# A minibinder against apicomplexan LSm8

The starting design is an 89-residue, mostly helical minibinder that lays a short strand along a strand of its target, the U6 snRNA-associated Sm-like protein LSm8 from Apicomplexa.

Target sequence: MAPSLEQFIECQVCVVTVDGRVFVGFLKGFDQLTNLVLYSCVERVFQKGAAFEELPLGIYLIRGDNM

Starting binder: ESVKEKAEKYKDKFIDIVEELDDEDEETYKEKAEEAEKLADEMEEELEEKLKKSKIPIIFAGNFKKPKNKYKALALALADIAIDLILNQ

This is the structural model for those sequences.
Amino acid sequence: MAPSLEQFIECQVCVVTVDGRVFVGFLKGFDQLTNLVLYSCVERVFQKGAAFEELPLGIYLIRGDNM
Amino acid sequence: ESVKEKAEKYKDKFIDIVEELDDEDEETYKEKAEEAEKLADEMEEELEEKLKKSKIPIIFAGNFKKPKNKYKALALALADIAIDLILNQ
Repeated sequence: MAPSLEQFIECQVCVVTVDGRVFVGFLKGFDQLTNLVLYSCVERVFQKGAAFEELPLGIYLIRGDNM
Repeated sequence: ESVKEKAEKYKDKFIDIVEELDDEDEETYKEKAEEAEKLADEMEEELEEKLKKSKIPIIFAGNFKKPKNKYKALALALADIAIDLILNQ
């Protein structure tokens, strides 16, 4: 278990995946493969110009291999 | 020029880099990586005090064997930092 992620349990984190998605949520848990469970999770969808979107996901699993 | 306006410009520039890295092969990513690093330094210098208030840690999830994907993820993280500045003013 990587010690750095343990310090972020129950903290808000920003997760950037290899497929280019951005998630913001509170870290509920993780494992050695860096599979992450977030709660109160949103996906931020960036666009040039004025607005970006936040898509509510609630409880969301982010796979460590980011398939 | 306000902090919000500056942050919007940085956000757009980082998104430009993301889009260009999506379209380019592995051999051209180094030019975009250097551009992203230079832009990040500029943002830090220009907005240093506002950036010190950001406390959201960034986690990179996935297999980043290809260096292009790593630099794309960095540019996305920097764009999100700029967006947080826009939202927090």

Binder P57, I59 and A61 make backbone hydrogen bonds with target C14, V16 and V18. The binder's third helix covers target V22, F46 and F52 and brings D80 and D84 up to target R44, while its first helix reaches the turn around target K48. All structures and changes in binding described here come from computation, with no measurement behind them. Each round makes one or more swaps in the parent, the best binder so far.

1. With I58E in the strand and A77L in the third helix, predicted affinity falls sharply. In the parent, both positions only graze target V16, and binder I58 also brushes target C14. The variant cannot be placed reliably, so there are no new contacts to read. A charge or extra bulk beside this nonpolar patch could be responsible.

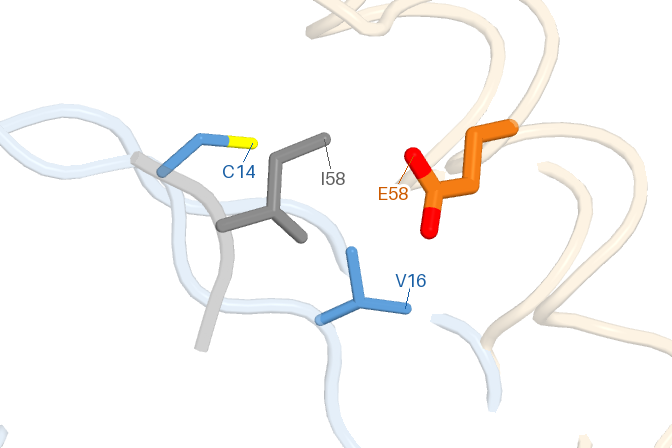
I58E laid onto the parent's pose near target C14 and V16, with the old side chain gray, the new one orange and target residues blue. Dashes in these pictures mark polar contacts in a single prediction; the text counts only contacts that most of the models share.

2. Combining D12Q in the first helix with A61Y in the strand is computed to be strongly unfavorable. The tyrosine keeps the backbone pairing and adds packing against target V15, I62 and G64. The glutamine still bonds to the target backbone at G49, but binder positions 12, 15 and 16 all stop packing against target K48. Accommodating the ring may displace the helix, though either swap could be at fault.

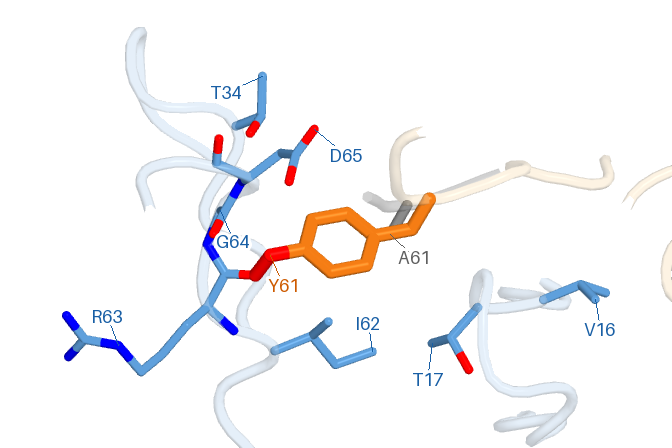
A61Y among target V16, T34, I62 and G64.

3. G62S, just past the strand, and K72N, in the third helix, bring a steep fall in predicted affinity. The parent's glycine lies lightly against target V18 and G64 to N66, and its lysine skims target D19 and G20. No dependable pose emerges, and such faint contacts do not explain the loss.

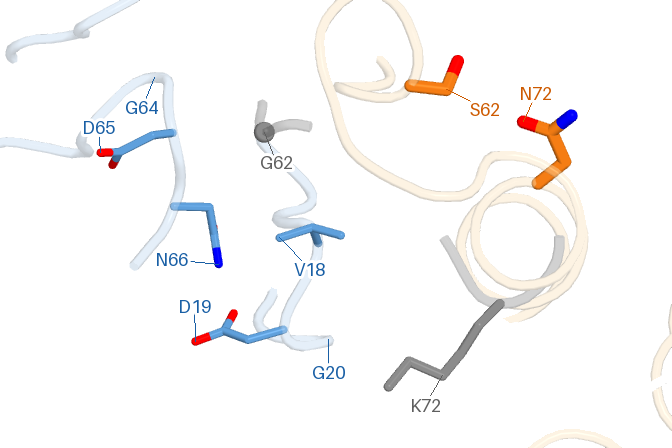
G62S and K72N laid onto the parent's pose near target V18 to G20 and G64 to N66.

4. D80S, in the third helix, is computed to be favorable and is carried forward. The aspartate forms a salt bridge with target R44 but also presses against target C14, V22 and F46. Serine gives up that packing and hydrogen-bonds to the arginine. A small neutral group probably costs less to bury among these nonpolar residues, while still offering the arginine a partner.

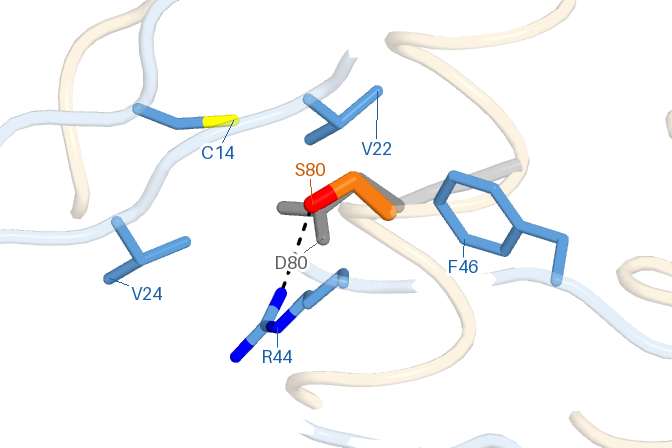
D80S beside target C14, V22, R44 and F46.

5. Predicted affinity falls heavily with D12L, I56Y and L87H. In the first helix, leucine replaces a hydrogen bond to the backbone of target G49 with simple packing. The tyrosine before the strand still meets target Q12 to C14, and the histidine in the third helix still meets target F52, while binder I58 leaves target C14. The lost bond or a more polar neighbor for the phenylalanine may matter, but the contacts single out neither.

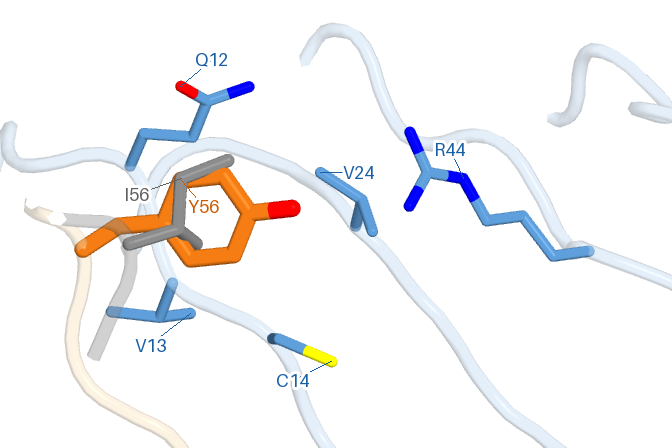
I56Y alongside target Q12, V13 and C14.

6. D41K leaves predicted affinity about where it was, and the parent stays. This position in the second helix has no lasting contact with the target as either residue, which is presumably why reversing its charge matters so little.

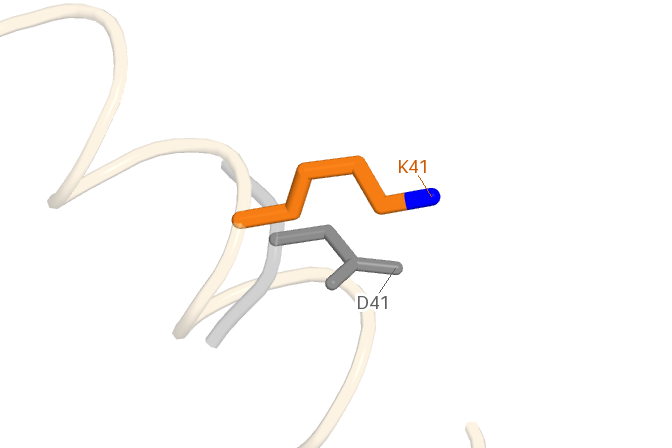
D41K, with no target residue near enough to be drawn.

7. F60L and A61I in the strand, with A73N in the third helix, are computed to be highly unfavorable. Binder L60 takes up the contacts that I59 makes in the parent, packing against target L5, V13 and V15 and pairing with target C14 and V16. Binder position 61 loses its backbone bonds, and I56 loses its packing. The strand appears to have slipped by one residue, and a new bond from the asparagine to target T17 does not compensate.

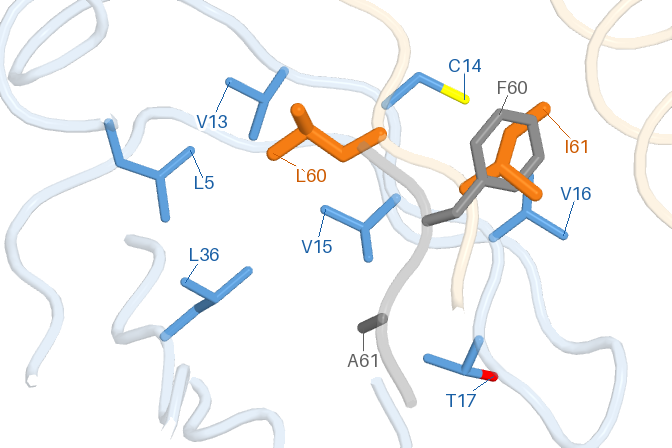
F60L and A61I with target L5 and V13 to T17.

8. Predicted affinity falls with L76W in the third helix. The leucine sits against target V16, G20, V22 and F46, and tryptophan keeps all of these except V16. The broad, rigid ring probably fits this spot less well than an aliphatic chain.

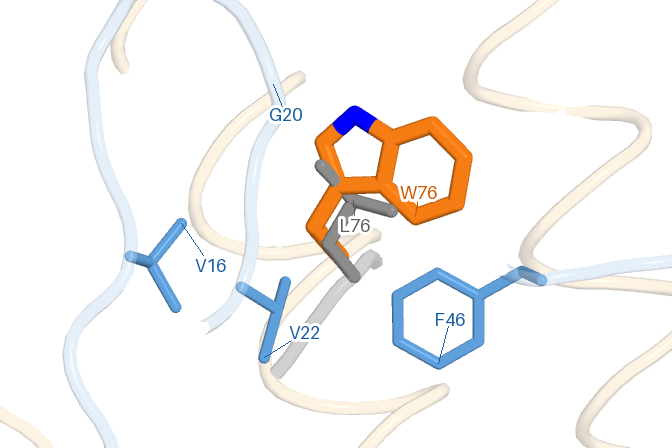
L76W facing target V16, G20, V22 and F46.

9. D16E together with L76F is computed to be unfavorable. Like tryptophan, phenylalanine no longer packs against target V16. In the first helix, glutamate also gives up the aspartate's salt bridge to target K48, despite having the same charge. The result agrees with a poor fit for rings at binder position 76, although either swap may contribute.

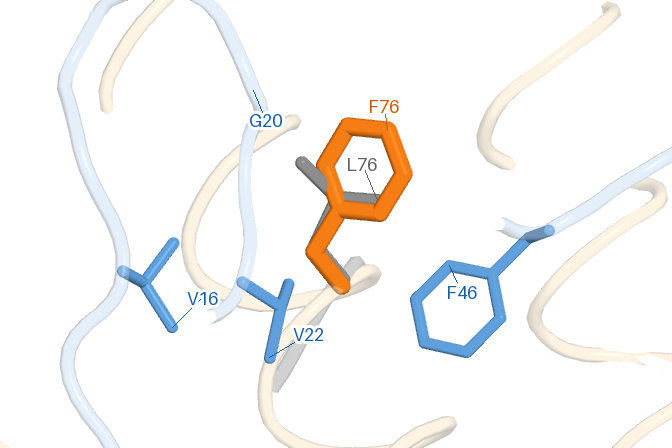
L76F with target V16, G20, V22 and F46.

10. I15V, F60H and A61G produce a large fall in predicted affinity. The valine in the first helix still reaches target F46, but the strand loosens: histidine loses the packing against target V16, and glycine loses the backbone bonds to target V16 and V18. Binder I59 and F64 shed contacts too. Glycine's flexibility could fray the strand, though it is not tested alone.

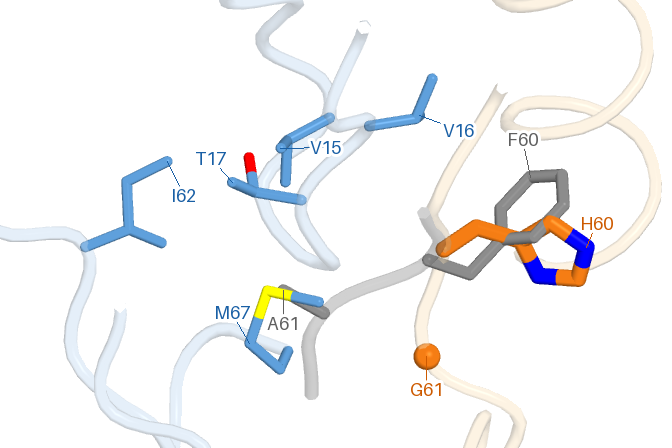
A61G and F60H near target V15, V16, I62 and M67.

11. With K11L and A61L, predicted affinity rises, and both swaps join the parent. In the first helix, L11 trades lysine's hydrogen bonds to the target backbone for packing against target F46, A50 and F52. In the strand, L61 preserves the pairing and reaches target V15, T34, L36, I62 and G64, apparently filling a pocket that alanine leaves open. Binder I86 also gains target F52. Both leucines cover nonpolar surface, so neither can take sole credit.

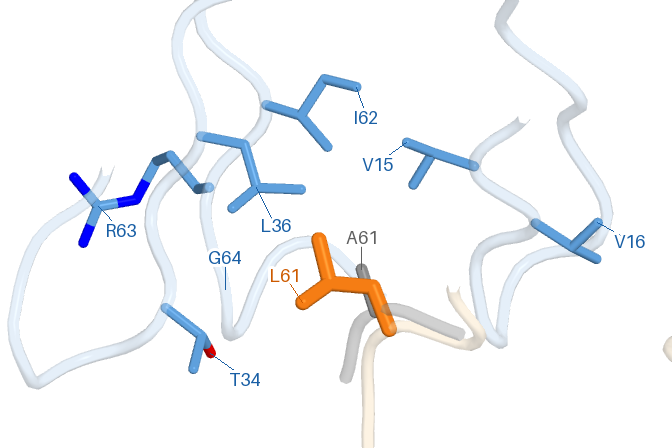
A61L among target V15, T34, L36 and I62.

12. The pair F64Y and D84R is computed to be very unfavorable. In the loop after the strand, tyrosine stays against target V18 and adds hydrogen bonds to the nearby target backbone. In the third helix, arginine loses the salt bridge to target R44 and bonds to target Q12, while binder L76 comes off target V22. Repulsion between the arginines is a plausible cause, but the tyrosine may also shift the fit.

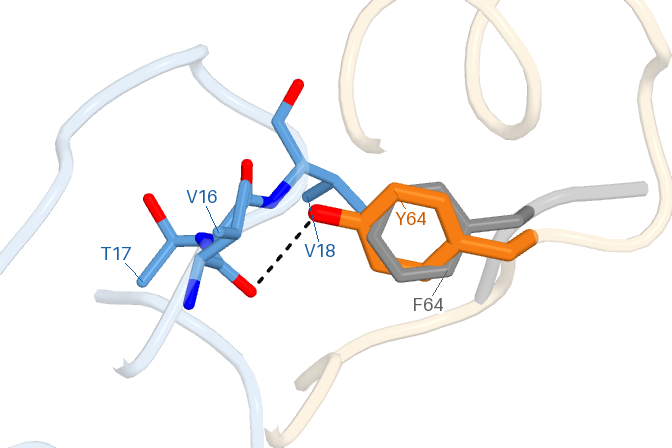
F64Y next to target V16, T17 and V18.

13. On making I56F, I59K and A73F, predicted affinity falls far below the parent's. No trustworthy pose is found, so only the old contacts guide us. Binder I56 lies along target Q12 to C14, A73 grazes target V16, and I59 nestles among target L5, V13 and V15. Burying lysine in that last patch looks costly, and the added rings could crowd the interface as well.

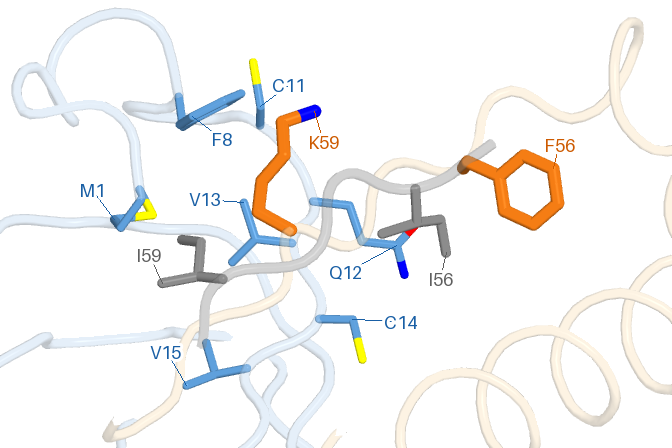
I59K and I56F laid onto the parent's pose near target F8 and Q12 to V15.

14. P57V with I59Q is computed to be strongly unfavorable. At the entry to the strand, valine keeps proline's contacts and adds target Q12 and V13. Glutamine retains the backbone bonds but loses the packing against target L5, V13 and V15. I read this as a sign that pairing alone is insufficient without a hydrophobic side chain at binder position 59, although losing proline's rigidity may also count.

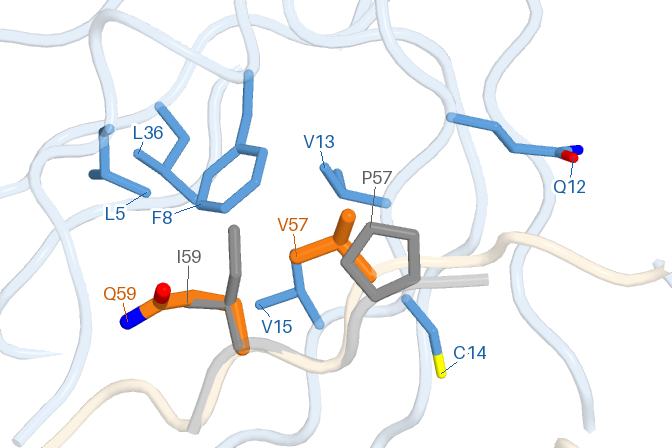
I59Q and P57V with target L5, F8, V13 and V15.

15. N69A is computed to be roughly neutral and is not kept. Shortening this third-helix side chain removes most of its contact with target V18, suggesting that the contact contributes little.

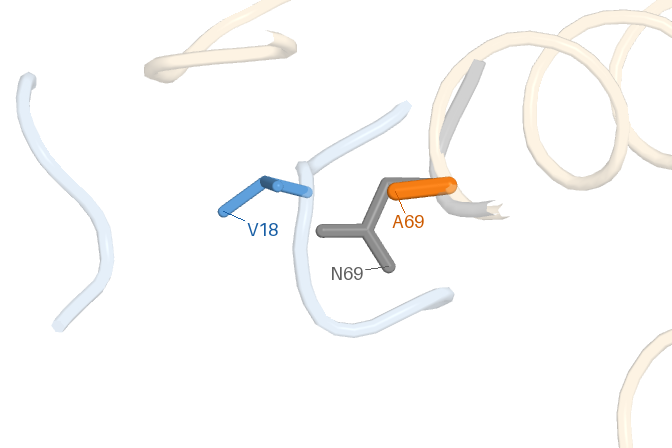
N69A beside target V18.

16. Predicted affinity holds about steady with L76K, and the parent keeps its leucine. Lysine still packs against target G20, V22 and F46 and adds a hydrogen bond to the G20 backbone, while binder L11 loses its packing. Like the aromatic residues, lysine gives up target V16, so that loss alone cannot explain their results. Its flexibility and extra bond may make the difference.

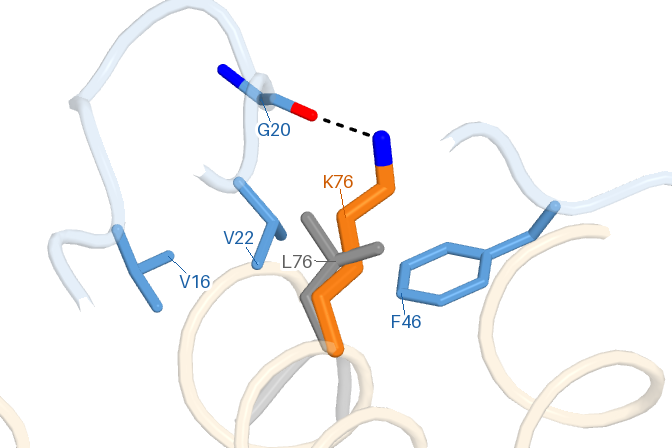
L76K against target V16, G20, V22 and F46.

17. N63D, N69D and I83V together are computed to be favorable, and this becomes the parent. Binder D63, in the loop, still only brushes target V18, and D69 still rests against it. Further along the third helix, V83 meets target R44, F46 and F52, just as isoleucine does. These unchanged contacts do not reveal which swap helps, or why.

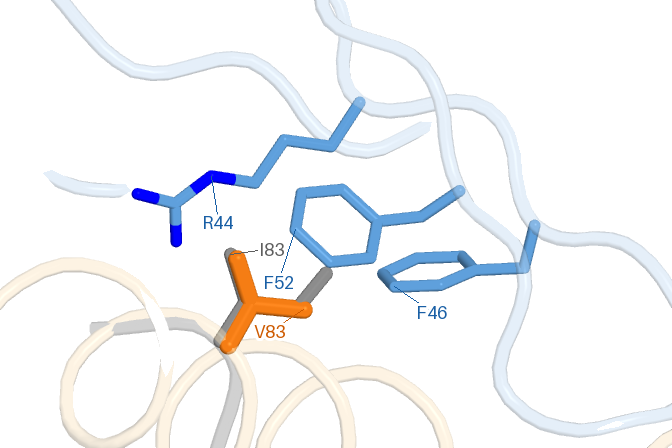
I83V with target R44, F46 and F52.

18. E1P makes no appreciable difference to predicted affinity and is left out. Neither residue at the binder's amino terminus engages the target consistently.

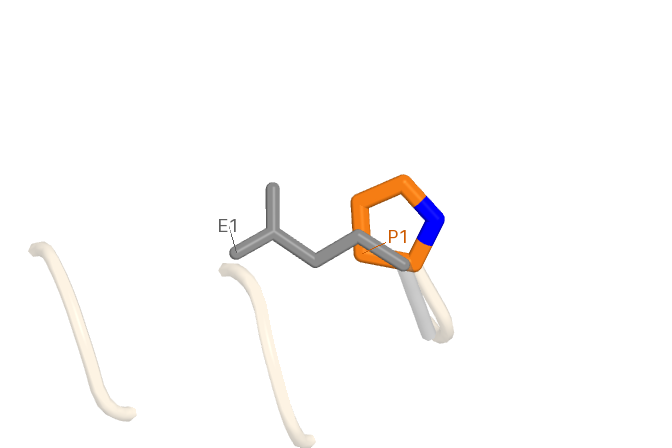
E1P, with no target residue close enough to show.

19. F60Y with D84N is computed to be about neutral, so the parent stands. In the strand, tyrosine lies against target V16 as phenylalanine does. In the third helix, asparagine replaces the salt bridge to target R44 with a hydrogen bond. Unless the swaps offset each other, a neutral polar partner seems sufficient there.

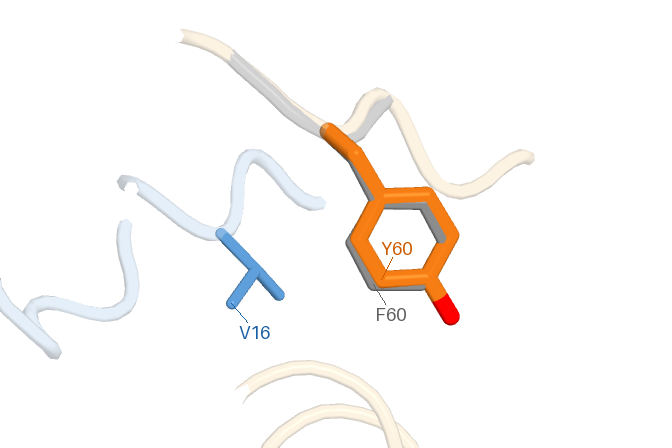
F60Y beside target V16.

The best design comes from round 17 and carries K11L, A61L, N63D, N69D, D80S and I83V. Its predicted affinity is far above that of the start, and its interface is modelled with confidence.

Final binder: ESVKEKAEKYLDKFIDIVEELDDEDEETYKEKAEEAEKLADEMEEELEEKLKKSKIPIIFLGDFKKPKDKYKALALALASIAVDLILNQ

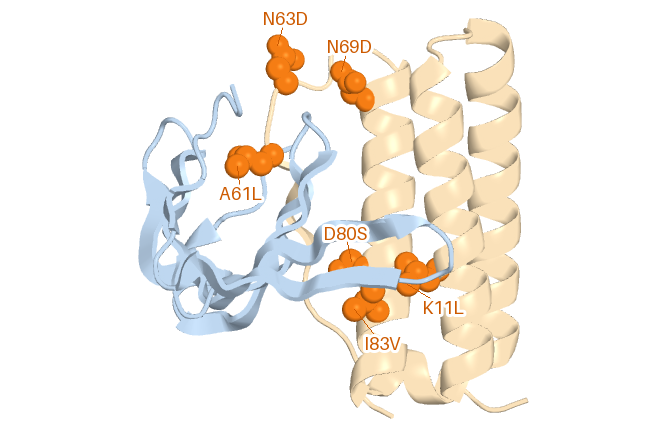
The final complex, with the target pale blue, the binder pale orange and side chains that differ from the start as orange spheres.

The predictions favor a binder whose strand pairs in register with target C14, V16 and V18 and backs that pairing with hydrophobic side chains. That means isoleucine at binder position 59 toward target L5 and V13, phenylalanine or tyrosine at 60 over target V16, and leucine at 61 in the pocket by target V15, L36 and I62. Variants with lysine or glutamine at 59, or glycine, isoleucine or tyrosine at 61, fare badly, though always in company with other swaps.

On the helices, the predictions favor aliphatic residues at binder positions 11, 83 and 87 around target F46 and F52. Binder position 76 takes leucine or lysine, and aromatic rings are best avoided there. Target R44 appears best served by a small neutral hydrogen-bonding residue at binder position 80 and an acid or amide at 84, where a positive charge is probably unwelcome.